The surface covered by this nanobody was a largely nonpolar patch on a MaoC-like domain-containing protein from Bacillales, where helices, loops and a strand came together. It offered aliphatic and aromatic side chains to pack against, with polar groups and exposed backbone among them.

Target sequence: MMKKFITAEAIRQYAAASQDLSAIHLDEDAAAEVGFKRPIAHGMYLMGLAQSLYLAEHRAQWITQYELKFHQPIEVDNVVIFDFVEDDCAVKVILTTEAGDVIASGAFSVKEV

Starting nanobody: DVQLVESGGGLVQAGGSLRLSCAASGFTIDDYNVYWGRQAPGKGREWVSGILVEWNYPAYASSVKGRFTISRDNAKNTLYLQMNNLKPEDTALYYCARSDGGFSLRGASYWGQGTQVTVSS

Co-folded model of the target and the binder:
Amino acid sequence: MMKKFITAEAIRQYAAASQDLSAIHLDEDAAAEVGFKRPIAHGMYLMGLAQSLYLAEHRAQWITQYELKFHQPIEVDNVVIFDFVEDDCAVKVILTTEAGDVIASGAFSVKEV
Amino acid sequence: DVQLVESGGGLVQAGGSLRLSCAASGFTIDDYNVYWGRQAPGKGREWVSGILVEWNYPAYASSVKGRFTISRDNAKNTLYLQMNNLKPEDTALYYCARSDGGFSLRGASYWGQGTQVTVSS
């Protein structure tokens, strides 16, 4: 179980690097118009972060397949909890809020280098 | 050609329900941000509800949350809006829109002609 605080600044940096500059990720008024209190994180940002967190603790491994289903967005400046459950060459991954709501769930396959 | 055709509007008493449909053609509805907007007489356009494509997640304006439910049927290429507990202030021309860049009304590239919803007291 790993906790990460997803900052508005990290999302702005990801938006610039990825060129996904959609206002819902960056603009308080745009997010408010569609019913959020704050801009929301990119799903692809969270997907990449989960991969990075896992591999930082498994340096002899690499990911061969990766599927992540998104269930609900997460607003910037919130904590995301990353849970990894290893079973042979498969790793189940679940992203939750501190309240226990599922943000995303999926799995990836790993292989030794 | 991209087309959006709304239907299901009508006259209803306060507290009543209506279900709107938006039939899409010329594109696959689950590939784009498609949403419902409305325009009351003498007022600007208001964003009502949409589905965040990246998240497959319904979002609602605060004025309709808990009363309206958005859904889609990909096999019919159709977006729906179930409107419950309707109020006179919900009276408006309801239209669906396709945005190529987010949920903002300013980002919408295509609009339907709309369907009128009138809620009597």

All structures and binding outcomes described here were computational estimates, and none was measured. Residues are numbered sequentially along each chain, not by an antibody scheme.

At the start, the binder's CDR2 supplied most of the interface. Its L52 lay against target I24 and F36, E54 hydrogen-bonded to the backbone of target G43, and W55 and Y57 shared the area around target Q72 and P73. Framework W47 and CDR3 F103 both met target V34, while framework K65 bonded to the backbone of target G35. Each candidate was made from the best design so far, called the parent.

The E54Y substitution in CDR2 reduced predicted affinity for the target. The glutamate had bonded to the backbone of target G43, whereas the tyrosine variant could not be placed reliably. A bulky ring may have been a poor replacement for a carboxylate beside the backbone, but no dependable structure showed this. E54 stayed.

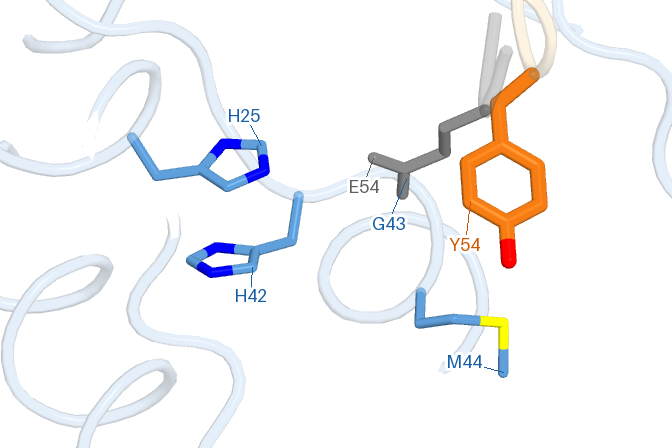
Binder edit E54Y, with the old side chain in gray, the new one in orange, and target H25, H42, G43 and M44 in blue. Each close-up shows one of several predicted models, with close polar atoms joined by dashes; the description keeps to bonds found in a majority of the models.

Against the target, the L52F variant was predicted to perform worse than the parent. Phenylalanine met the same target residues as leucine, I24 and F36, so the contacts alone did not explain the loss. Possibly the space suited a branched side chain better than a larger, rigid ring. Leucine was retained.

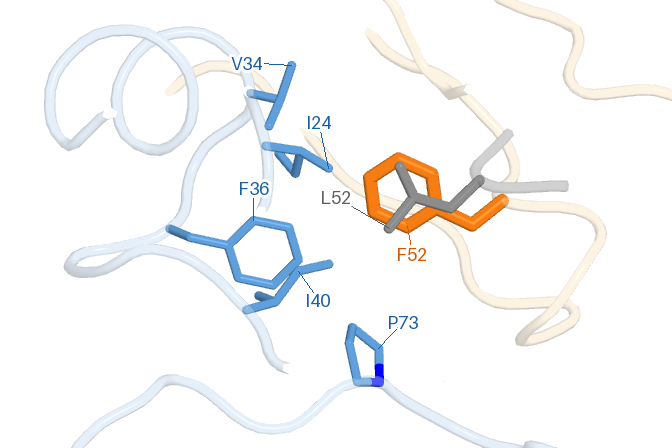
Binder edit L52F beside target I24, V34, F36, I40 and P73.

The W55F variant performed better than the parent in the modelling. The smaller ring kept tryptophan's contacts with target G43, F70, Q72 and P73, gave up target L46 and I103, and reached target I40. This suggested that a compact, wholly nonpolar aromatic sat more comfortably in the site. The candidate became the parent.

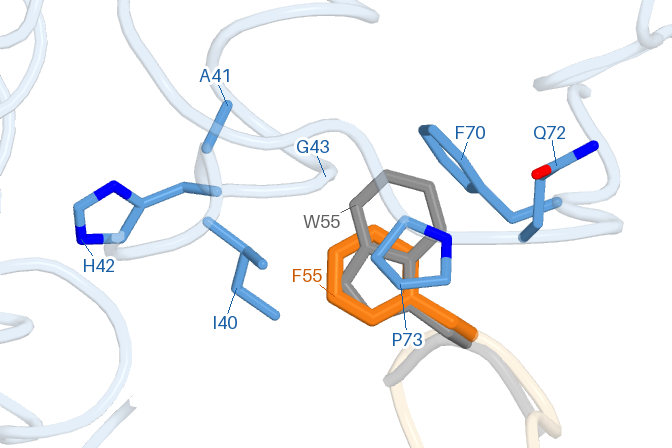
Binder edit W55F among target I40, A41, H42, G43, F70, Q72 and P73.

Versus the new parent, E54I was predicted to bind far worse. The hydrogen bond to target G43 disappeared, and isoleucine only grazed target F70. An aliphatic side chain cannot satisfy backbone polar groups, and together with the tyrosine result this pointed to a need for glutamate's particular shape and hydrogen bonding. The edit was dropped.

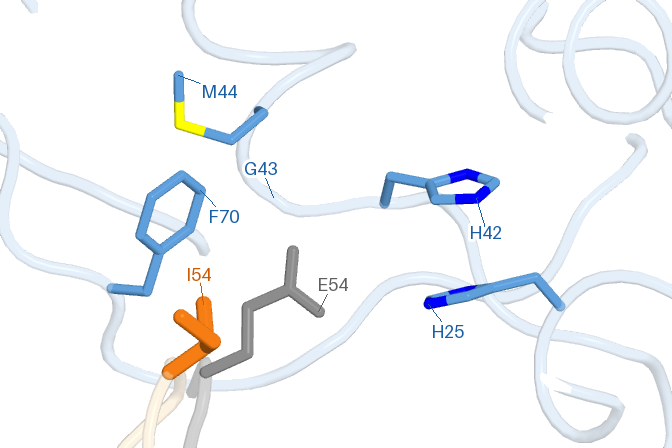
Binder edit E54I near target H25, H42, G43, M44 and F70.

The F55K substitution sharply reduced computed affinity. Phenylalanine had nestled among target I40, G43, F70, Q72 and P73, and with lysine the model found no trustworthy binding arrangement. The likely cost was the loss of ring packing, combined with a charge in mostly nonpolar surroundings. F55 remained.

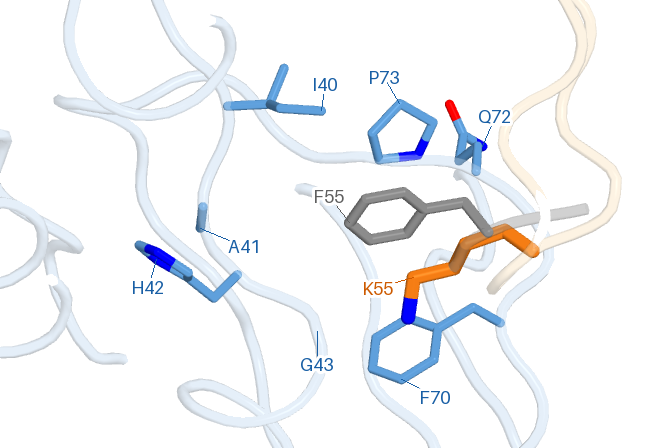
Binder edit F55K, with the variant laid onto the earlier design's pose, beside target I40, A41, H42, G43, F70, Q72 and P73.

Against the target, the CDR3 variant S104L was expected to perform better than the parent. Serine had made no lasting contact, while leucine reached A30 in a target helix. The longer nonpolar side chain probably extended the hydrophobic interface by covering that alanine. L104 was carried forward alongside F55.

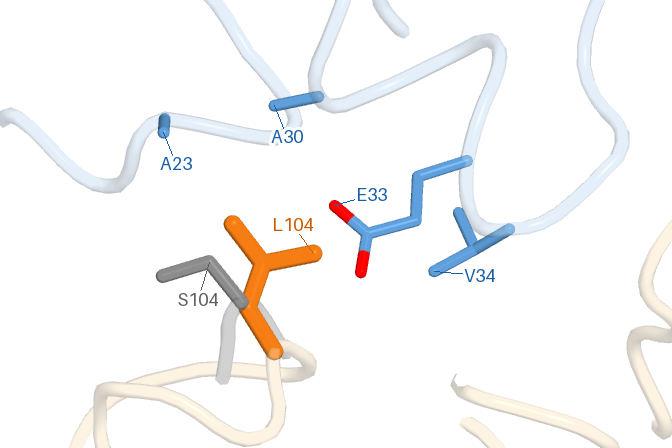
Binder edit S104L facing target A23, A30, E33 and V34.

The Y57I variant performed far worse than the parent in the predictions. Isoleucine kept target Q72 and P73 and picked up H71, but lost F36. Its neighbors shifted too: binder F55 traded target Q72 for H25, and binder E54 bonded to target H25 while approaching the like charge of target D20. Tyrosine's span from F36 to P73 may have held CDR2 in register, and it was kept.

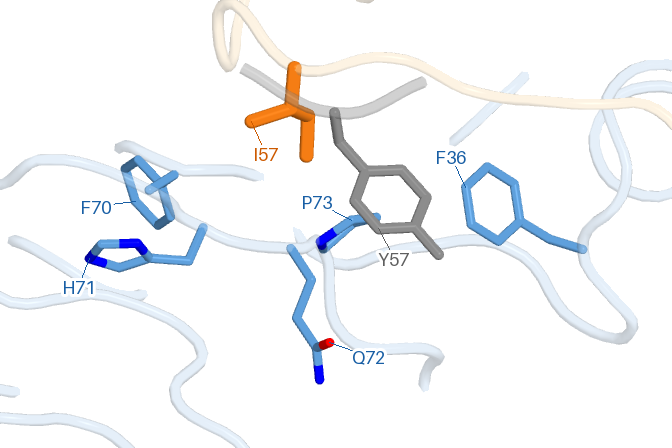
Binder edit Y57I with target F36, F70, H71, Q72 and P73.

Versus the parent, a candidate combining I29V, V53A and S109D was computed to bind far worse. These binder positions lay in CDR1, CDR2 and CDR3 respectively, and none engaged the target consistently before or after editing. The contacts therefore left the loss unexplained, and the set was not adopted.

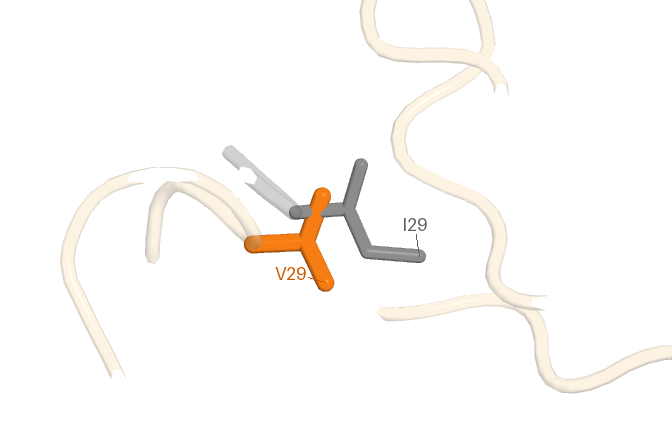
Binder edit I29V, with no target residue close enough to be drawn.

The V53A, G107D and S109D substitutions together enhanced predicted affinity. Again no edited residue held a contact with the target, but binder E54 gained a hydrogen bond to the backbone of target M44, perhaps through a change in loop posture. This candidate differed from the previous one both in keeping I29 and in carrying G107D in CDR3, so no single edit could take the credit. All three passed into the parent.

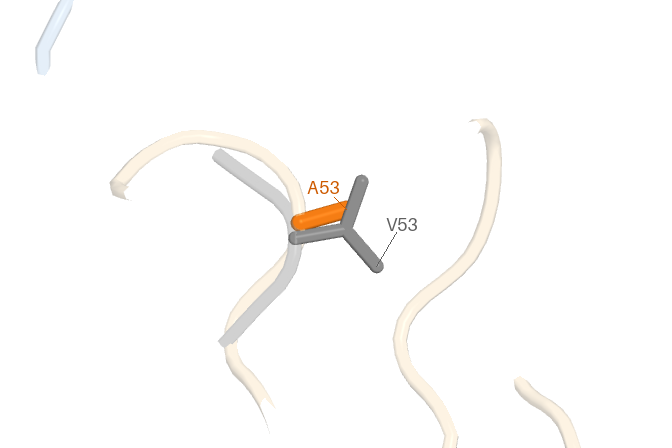
Binder edit V53A, which had no target residue near enough to show.

Against the target, the variant with L52F, N56Y and L104H was predicted to perform far worse than the parent. H104 bonded to the backbone of target A30 and lay against A30, E33 and V34. However, F52 lost target I24, and Y56 gave up asparagine's faint touch on target F70 and H71. The bonds from binder E54 to target M44 and binder G101 to target S22 also went, as did the contact of binder F55 with target G43. These losses apparently outweighed the local gain, and the parent stood.

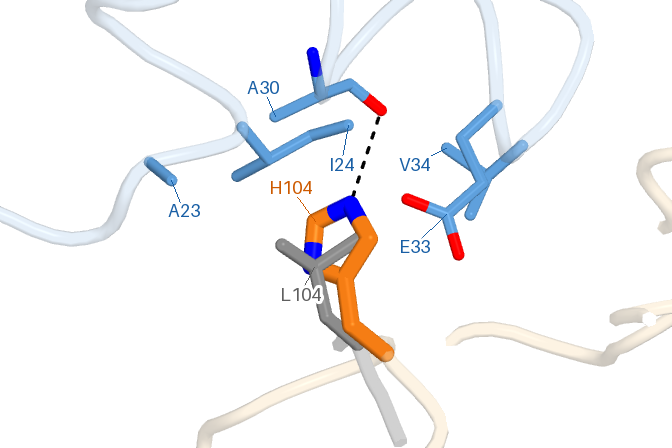
Binder edit L104H beside target A23, I24, A30, E33 and V34.

The L104S variant performed worse than the parent in the calculations. Returning to serine removed the contact with target A30 and put nothing in its place. This reversal supported the earlier reading of leucine's value, now in a different background, and L104 stayed.

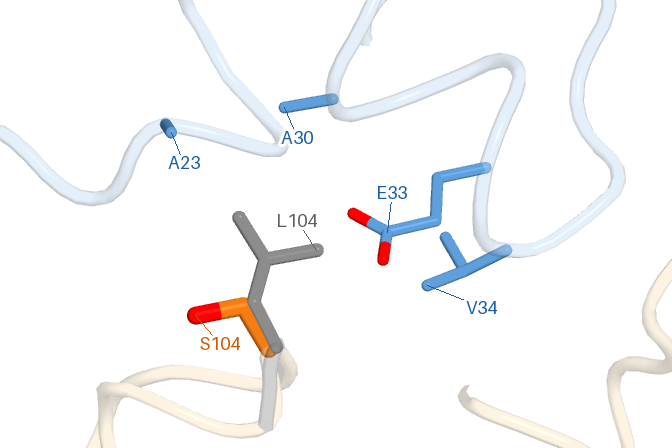
Binder edit L104S opposite target A23, A30, E33 and V34.

Versus the parent, the combination of L52Y, A59M and F103W was expected to bind far worse. Y52 no longer held target I24 or F36. M59 added target V34 to alanine's contact with F36, while binder W103 kept target I24 but exchanged V34 for I40. Binder E54 also lost its bond to target M44. Enlarging three side chains around one patch may have crowded it, though their separate effects were unknown. None was kept.

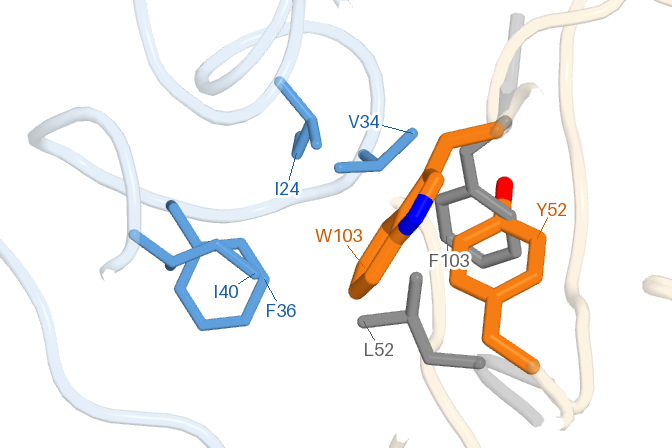
Binder edits L52Y and F103W around target I24, V34, F36 and I40.

The L52F, F55W and G101Y substitutions greatly reduced modelled affinity. F52 retained leucine's partners, and W55 lost target I40. In CDR3, where glycine's backbone had bonded to target S22, Y101 bonded to target D20 and the backbone of L21 and S22. Yet binder E54 lost its bonds to target G43 and M44, and binder A59 left target F36. Both F52 and W55 had already been the poorer choice in single edits, so G101Y could not be judged separately. The parent was unchanged.

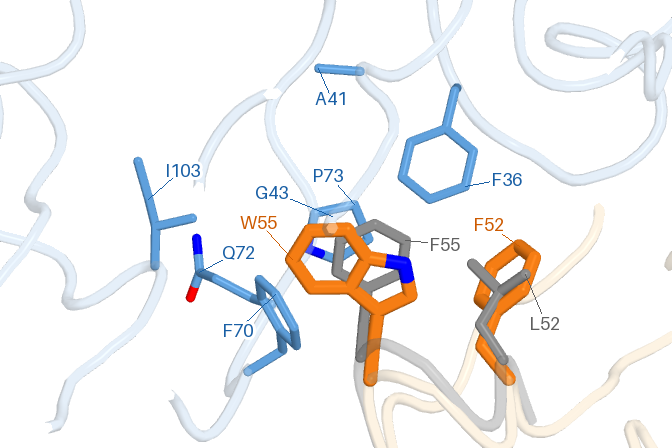
Binder edits F55W and L52F with target F36, A41, G43, F70, Q72, P73 and I103.

Against the target, the variant carrying Y57L, G102S and L104N was computed to perform far worse than the parent. L57 lost target F36 and added F70 and H71. S102 lost glycine's glancing contact with target S22, and N104 left target A30 and merely brushed E33. Binder F55 came away from target Q72 and P73, while binder E54 abandoned target M44 for H25 and H42, near the negative charge of D20. The resemblance to Y57I suggested a similar slip of CDR2, without isolating its cause. The candidate was set aside.

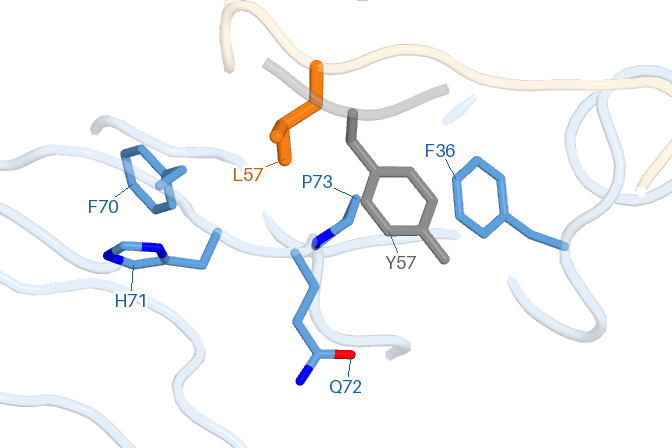
Binder edit Y57L next to target F36, F70, H71, Q72 and P73.

The CDR2 variant A59K performed worse than the parent in the modelling. Lysine kept target F36, lay against G35 and bonded to its backbone. Target E33 gained a salt bridge with binder R106 and a contact with binder L104, but lost its contact with binder W47. The added interactions made the decline hard to explain, although partly burying lysine's charge may have cost more than they returned. Alanine was retained.

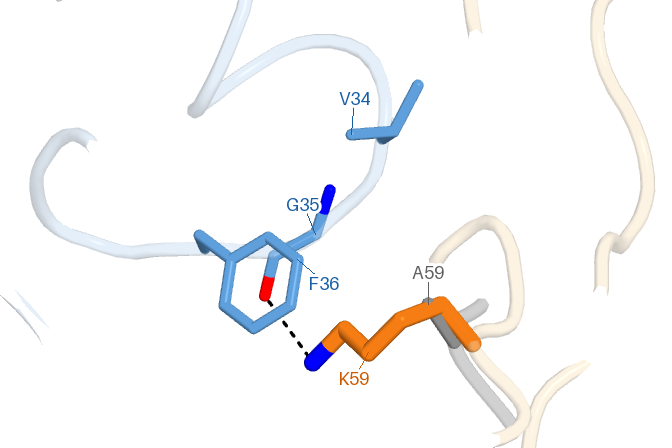
Binder edit A59K alongside target V34, G35 and F36.

Versus the parent, N56R was predicted to bind about equally well. Asparagine had only skimmed target F70 and H71, and arginine instead rested against target K69, bringing positive charges together. Packing and repulsion may have offset each other, or this CDR2 position may simply have mattered little. N56 stayed.

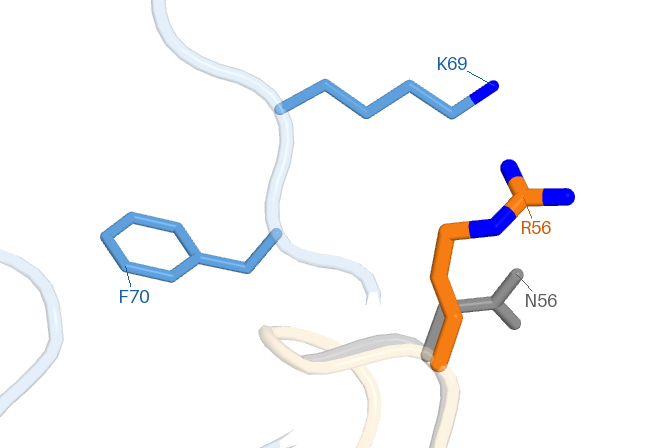
Binder edit N56R near target K69 and F70.

The best design overall carried V53A, W55F, S104L, G107D and S109D. It was predicted to bind far better than the starting nanobody, and its interface was modelled with confidence.

Final nanobody: DVQLVESGGGLVQAGGSLRLSCAASGFTIDDYNVYWGRQAPGKGREWVSGILAEFNYPAYASSVKGRFTISRDNAKNTLYLQMNNLKPEDTALYYCARSDGGFLLRDADYWGQGTQVTVSS

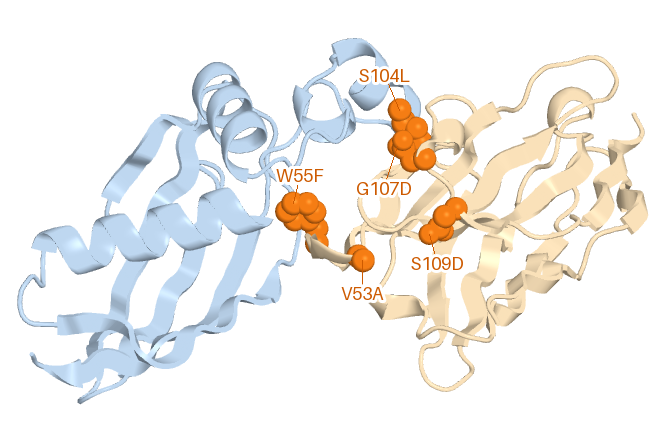
The whole final complex, with the target in pale blue, the binder in pale orange, and side chains that differ from the start as orange spheres.

For this target, the predictions favored a CDR2 that combined a polar anchor with closely fitted nonpolar packing. The anchor was binder E54, bonded to the backbone of target G43 and M44. Around it, the preferred binder residues were leucine at 52 against target I24 and F36, phenylalanine at 55 among target I40, G43, F70, Q72 and P73, tyrosine at 57 spanning target F36 to P73, and a small alanine at 59 beside F36. On the helical side, leucine at binder 104 covered target A30, next to binder W47 and F103 on target V34, while the backbone of binder G101 bonded to target S22. Binder A53, D107 and D109 were favored as a group, without direct contacts.

The predictions disfavored tyrosine or isoleucine at binder 54, aromatic rings at 52, aliphatic replacements at 57, and lysine at 55 or 59. Extra contacts elsewhere were no assurance of improvement, particularly when they came with the loss of E54's backbone bonds or of the packing around target F36.